An isoleucine set in a loop full of acidic residues is the landmark of this site on a DUF3221 domain-containing protein from Halobacillus. The binder is a 126-residue nanobody, numbered sequentially along its chain. All structures and binding effects here are computed, not measured.

Target: MLTLCLITGCTNAGPIKSFEGYFHTVEASNTLRIDCSSAVQENDPYDTDIGYMCKVEVTENTIIETEDGKKLNVNDLAELDVEKTNTPKGVKVDLAEEQDINTSSSSREGLKASKIVISN

Starting nanobody: QVQLQESGGGLVQAGGSLRLSCAASGSIFKFFFTGWYRQAPGKEREFVAGISWIGRTRYADSVKGRFTISRDNAKNTVYLQMNSLKPEDTAVYYCAVLGPRVGRRSSKRVSDMDYWGQGTQVTVSS

Backbone model:
Amino acid sequence: MLTLCLITGCTNAGPIKSFEGYFHTVEASNTLRIDCSSAVQENDPYDTDIGYMCKVEVTENTIIETEDGKKLNVNDLAELDVEKTNTPKGVKVDLAEEQDINTSSSSREGLKASKIVISN
Amino acid sequence: QVQLQESGGGLVQAGGSLRLSCAASGSIFKFFFTGWYRQAPGKEREFVAGISWIGRTRYADSVKGRFTISRDNAKNTVYLQMNSLKPEDTAVYYCAVLGPRVGRRSSKRVSDMDYWGQGTQVTVSS
Repeated sequence: MLTLCLITGCTNAGPIKSFEGYFHTVEASNTLRIDCSSAVQENDPYDTDIGYMCKVEVTENTIIETEDGKKLNVNDLAELDVEKTNTPKGVKVDLAEEQDINTSSSSREGLKASKIVISN
Repeated sequence: QVQLQESGGGLVQAGGSLRLSCAASGSIFKFFFTGWYRQAPGKEREFVAGISWIGRTRYADSVKGRFTISRDNAKNTVYLQMNSLKPEDTAVYYCAVLGPRVGRRSSKRVSDMDYWGQGTQVTVSS
């Protein structure tokens, strides 16, 4: 896919509808910690070189499934937490609406998922 | 409470090698990032090398090509292989970890790290 960095310099990308990352853990209140480092496009002079975590809320409308289409719930995801499996799992998150993940730490919190697909 | 224990330091001649170990009291995967830092007498603590929870590595320019960070997930241990050591590598080496919290983080910012080990001395004689 073509990624544009305009002639005058790179700017933060706008709101997105989906992103890929790595599932880390389930927090209380059905919130997922997902490493979104590969998806964040932040023009940050401080060089955030360690990466980014996103907090993604699972709502009653959120579909969770494996790549093979097996339906899961949040408790199933909790069994895939990295502390239990020792294996980072890839994940694709479809957001309920376009949301900004690029501007700040607060923009990476409170993301709401319409669908989550986790790798086998 | 996380506990980190460094080991493997010592005295070595210039051009020699050492391997440092950082053993964690729990799963190393619960951390977002694990790093090695060093502090020479009279100097500020500085970043040396780090590895993210998914395995991405990063090195300070002064050690690239000489040092290699790795981990053993079964032992909850992160290693720093130090080759081609120079007298300027003399320092106390610290292991540090960062939990998986939202926010801007830099390996160069010592204050961003959540937990520290007690350090192991490395001395490189000329």

That isoleucine is the target's I50, and its acidic neighbours are E42, D44, D47 and D49. The site continues across strands bearing Y22, H24, D35 and M53 to a patch around V82 and P88. Each round mutates the parent sequence, meaning the best nanobody so far, and is judged against it.

Round 1. Briefly: V102->T and binding?

Result: Improves it, in the prediction. In CDR3, valine lies against the target's M53, K55, S105 and E109. Threonine is similar in shape, but its hydroxyl probably suits these largely polar surroundings better. It hydrogen-bonds to target S105 and E109, and its backbone to target R108. The mutation joins the parent sequence.

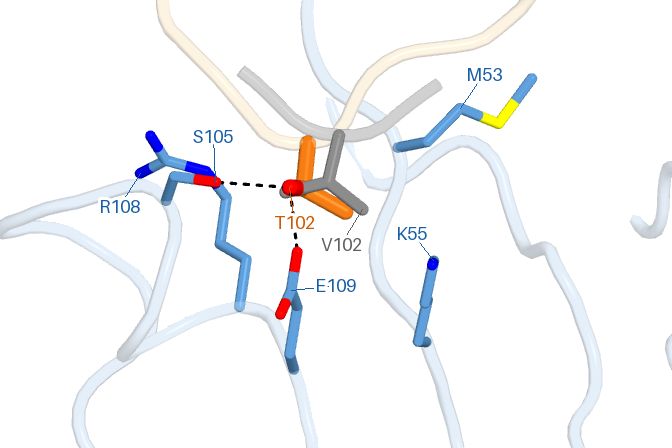
V102->T beside target M53, K55, S105, R108 and E109, with the old side chain gray, the new one orange and target residues blue. In every panel, a dashed line is a polar contact in that particular model; the text counts only contacts that most of the models share.

Round 2. Should F29->L be considered a gain-of-binding variant?

Result: No, predicted binding is neutral. In CDR1, leucine gives up the ring's contact with target P88 but still meets V82 and N86 and keeps the backbone hydrogen bond to H24. A smaller hydrophobic group seems sufficient. The parent keeps F29.

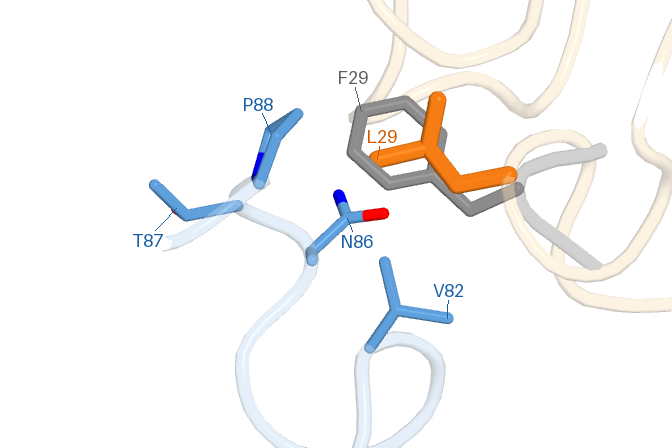
F29->L with target V82, N86, T87 and P88.

Round 3. Does the G103->D variant bind more tightly or more loosely than the parent?

Result: Neither; it is expected to bind about as well. Like glycine, aspartate only grazes the target's Y52, S105 and R108, and its charge finds no salt bridge. Glycine stays.

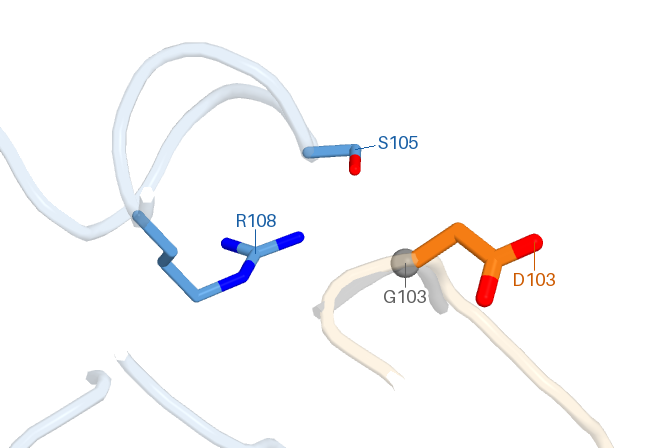
G103->D near target S105 and R108.

Round 4. Verdict on R56->T + R101->D?

Result: Neutral, as modelled. R56 in CDR2 only brushes target D35 and S37 in this parent, and threonine makes no lasting contact. In CDR3, position 101 loses its backbone hydrogen bond to target M53. Neither arginine looks essential, and the pair is not adopted.

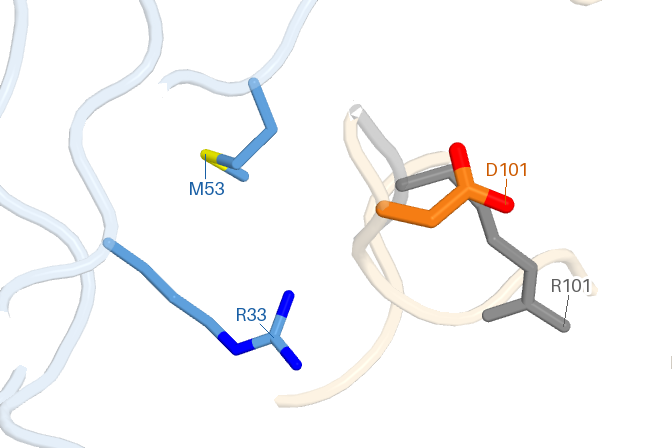
R101->D, from the double mutant, with target R33 and M53.

Round 5. Briefly: G103->Y and binding?

Result: Impairs it, by prediction. Tyrosine rests against target S105, where glycine hardly reached, yet the design suffers. Since aspartate is tolerated, the large ring may be awkward for this part of CDR3, though the contacts show no clear cause.

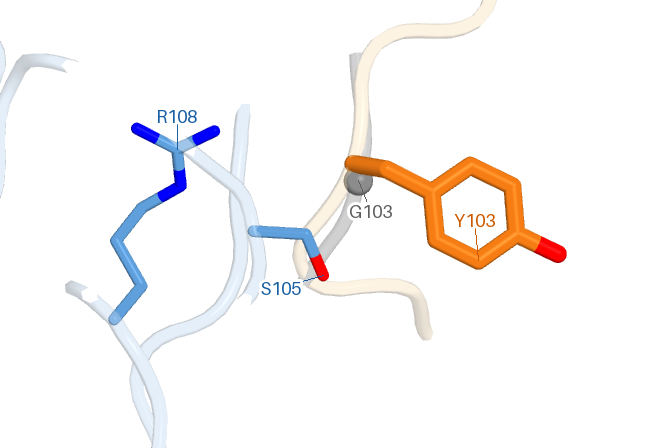
G103->Y near target S105 and R108.

Round 6. Should R101->D alone be considered a gain-of-binding variant?

Result: No, computed binding is neutral. Aspartate forms a salt bridge with target R33, but it also approaches the like-charged E27 and loses the backbone bond to M53. These effects may cancel. The parent is unchanged.

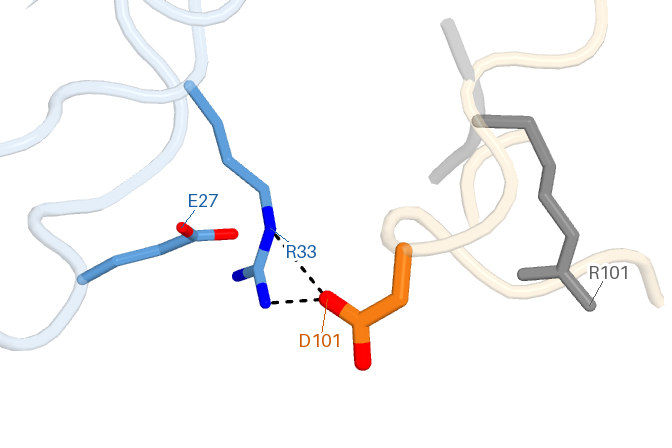
R101->D with target E27 and R33, the old binder laid onto the new pose.

Round 7. Does the F33->I variant bind more tightly or more loosely?

Result: Far more loosely, the prediction says. This CDR1 position touches target I50 with either side chain, but with isoleucine the nanobody's L98, R105 and S107 all lose contact with I50. The flat ring probably helps arrange CDR3 around that residue, so being hydrophobic is not enough.

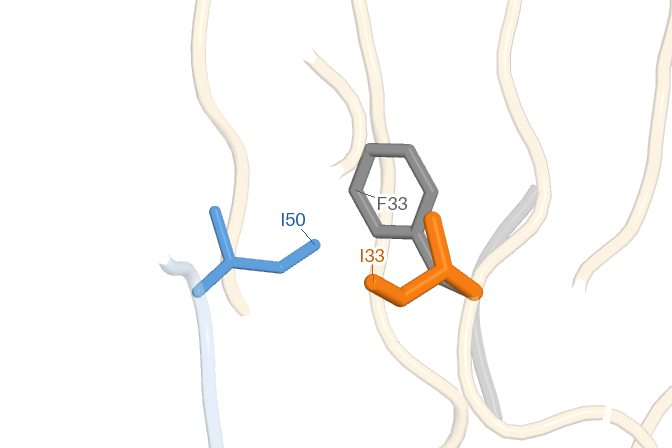
F33->I with target I50.

Round 8. Verdict on R104->K?

Result: Predicted to be neutral. In CDR3, lysine preserves arginine's salt bridge to target D44 and its contact with T48, and adds a bridge to E42, while two hydrogen bonds elsewhere in CDR3 lapse. Either positive side chain appears to suit the acidic loop. Arginine stays.

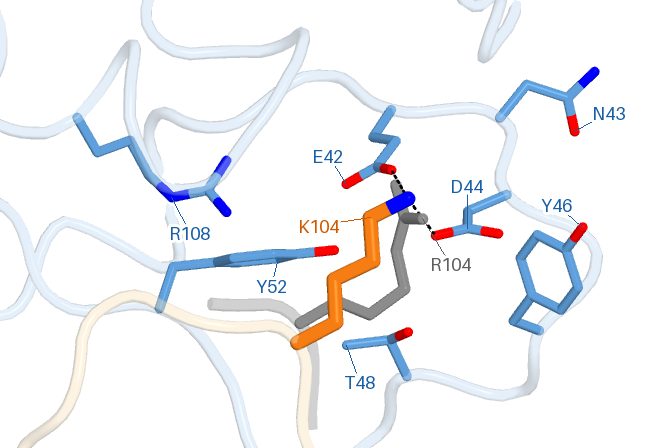
R104->K among target E42, N43, D44, Y46, T48, Y52 and R108.

Round 9. Briefly: F32->N and binding?

Result: Impairs it, as computed. The CDR1 phenylalanine spreads across target D35, I50, G51, Y52 and M53, whereas asparagine only skims that surface. A short polar group probably cannot replace the area the ring buries.

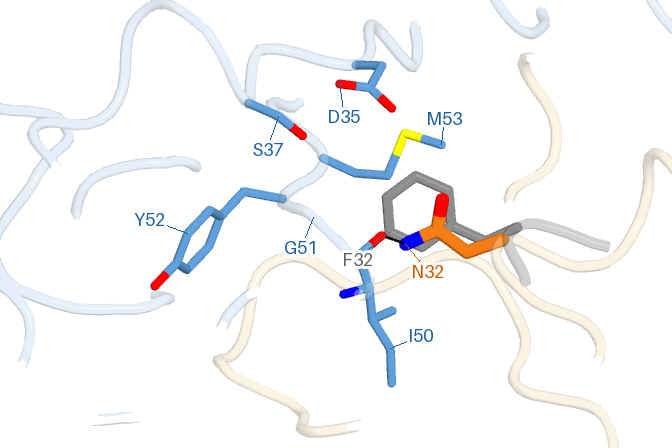
F32->N facing target D35, S37, I50, G51, Y52 and M53.

Round 10. Should W53->S be considered a gain-of-binding variant?

Result: No, it is predicted to lose binding by a large margin. The CDR2 tryptophan nestles among target Y22, H24, D35, M53, V82 and P88 and hydrogen-bonds to D35. The serine variant has no reliable modelled placement, so its contacts are unknown, but losing such a broad anchor is the likely cause.

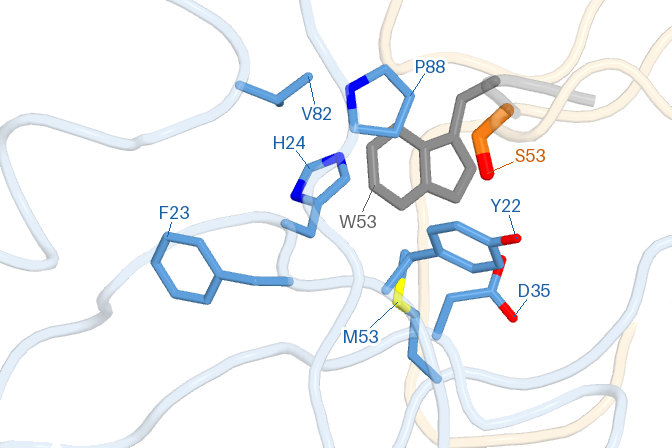
W53->S laid onto the earlier design's pose, with target Y22, F23, H24, D35, M53, V82 and P88.

Round 11. Does the R101->I variant bind more tightly or more loosely?

Result: More loosely, in the model. The backbone hydrogen bond to target M53 survives, so the contacts do not explain the drop. With arginine and aspartate both acceptable, this position may simply prefer a polar side chain.

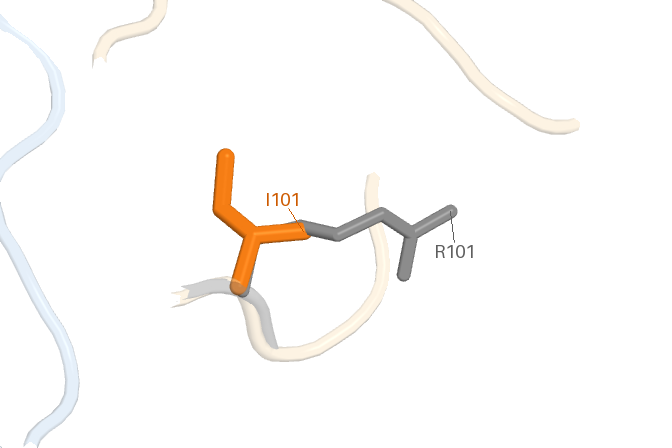
R101->I, with no target residue close enough to be drawn.

Round 12. Verdict on K108->Y?

Result: Predicted to be beneficial. This CDR3 lysine has no stable partner on the target. Tyrosine lies against target T48 and I50, hydrogen-bonds to the backbone of D47, and pairs its own backbone with that of T48. The nanobody's R58 trades its salt bridge to target D49 for hydrogen bonds to the backbones of D47 and D49. An idle position apparently becomes an extra grip on the loop, and Y108 joins T102 in the parent sequence.

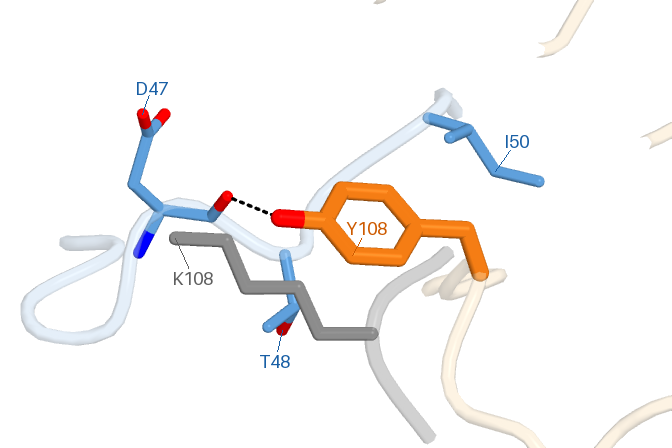
K108->Y with target D47, T48 and I50, the old binder laid onto the new pose.

Round 13. Briefly: I54->V + L98->A and binding?

Result: No effect is predicted. In CDR2, valine meets target Y22 and P88 just as isoleucine does. L98 in CDR3 by now only grazes target I50, so alanine has little to lose. Neither mutation is kept.

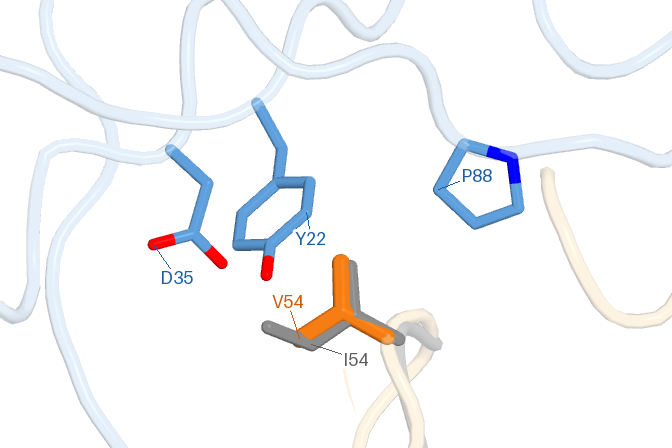
I54->V, from the double mutant, with target Y22, D35 and P88.

Round 14. Should F32->S + R101->Q be considered a gain-of-binding variant?

Result: No, it loses a great deal of predicted binding. Serine abandons the ring's firm contacts with target I50, G51 and M53, while glutamine, like the arginine before it, hardly engages the target. Round 9 makes position 32 the likelier cause, but the two mutations are not separated here.

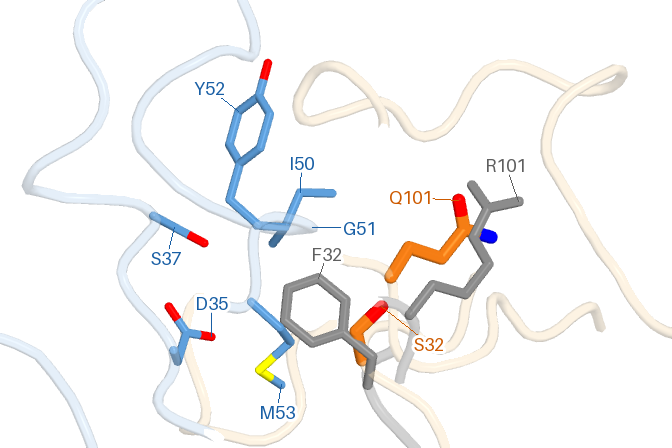
F32->S + R101->Q with target D35, S37, I50, G51, Y52 and M53.

Round 15. Does the R105->L variant bind more tightly or more loosely?

Result: Much more loosely, as modelled. In the current parent, this CDR3 arginine forms salt bridges with target E42, D44 and D49 and hydrogen-bonds to Y52 and the backbone of N43. Leucine instead touches target M53 and makes a backbone bond to G51. Leaving the acidic cluster without this positive partner probably accounts for the loss.

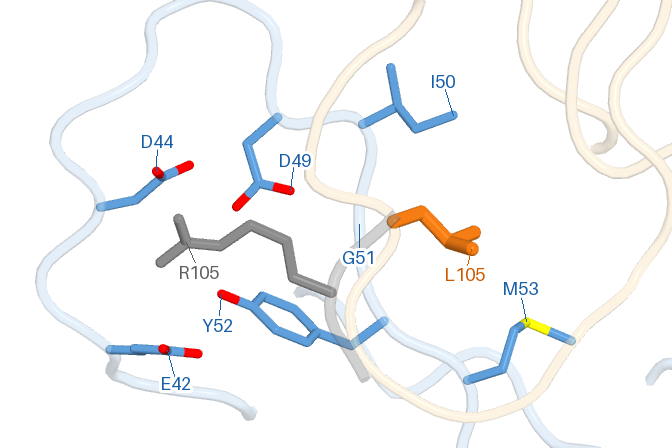
R105->L with target E42, D44, D49, I50, G51, Y52 and M53.

Round 16. Verdict on F29->L + K30->N?

Result: Beneficial, by prediction. Leucine again releases target P88 while holding V82, N86 and H24, and asparagine touches E83 as lysine did. Beyond CDR1, the nanobody's W53 gains contact with target F23, and the backbone of framework N73 hydrogen-bonds to target N86, suggesting a subtle resettling. F29->L was neutral in an earlier parent and K30->N is never tried alone, so the credit belongs to the pair. Both are kept.

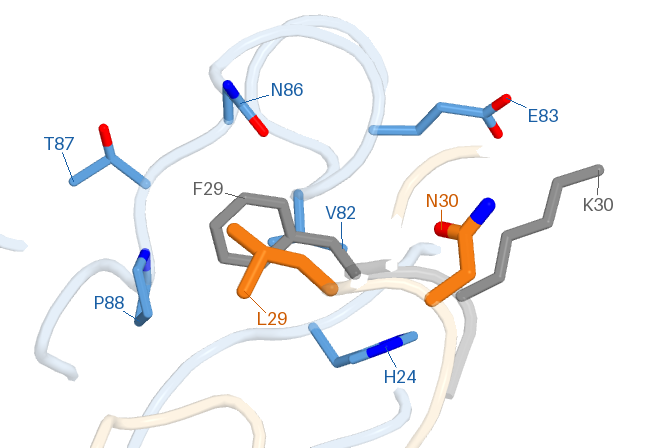
F29->L + K30->N with target H24, V82, E83, N86, T87 and P88.

The best design overall carries F29->L + K30->N + V102->T + K108->Y. It is predicted to bind far better than the starting nanobody, with a confidently modelled interface.

Final nanobody: QVQLQESGGGLVQAGGSLRLSCAASGSILNFFFTGWYRQAPGKEREFVAGISWIGRTRYADSVKGRFTISRDNAKNTVYLQMNSLKPEDTAVYYCAVLGPRTGRRSSYRVSDMDYWGQGTQVTVSS

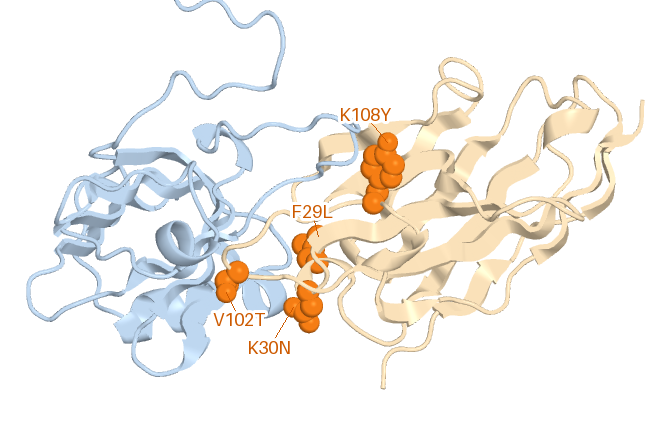
The whole final complex, with the target pale blue, the nanobody pale orange and side chains that differ from the start as orange spheres.

For this target, the predictions favor an aromatic core on the nanobody: W53 between the target's Y22, H24, D35 and P88, F32 across the stretch from I50 to M53, and F33 beside I50. Around that core they favor arginine at nanobody position 105 for the target's E42, D44 and D49, tyrosine at 108 along D47, T48 and I50, and a small hydroxyl-bearing residue at 102 near E109. Leucine and asparagine work together at 29 and 30, while 54, 56, 98 and 104 tolerate the substitutions tried. The predictions argue against replacing the core rings with smaller side chains, swapping the charge at 105 for a hydrophobic group, or placing a bulky ring at 103 or isoleucine at 101.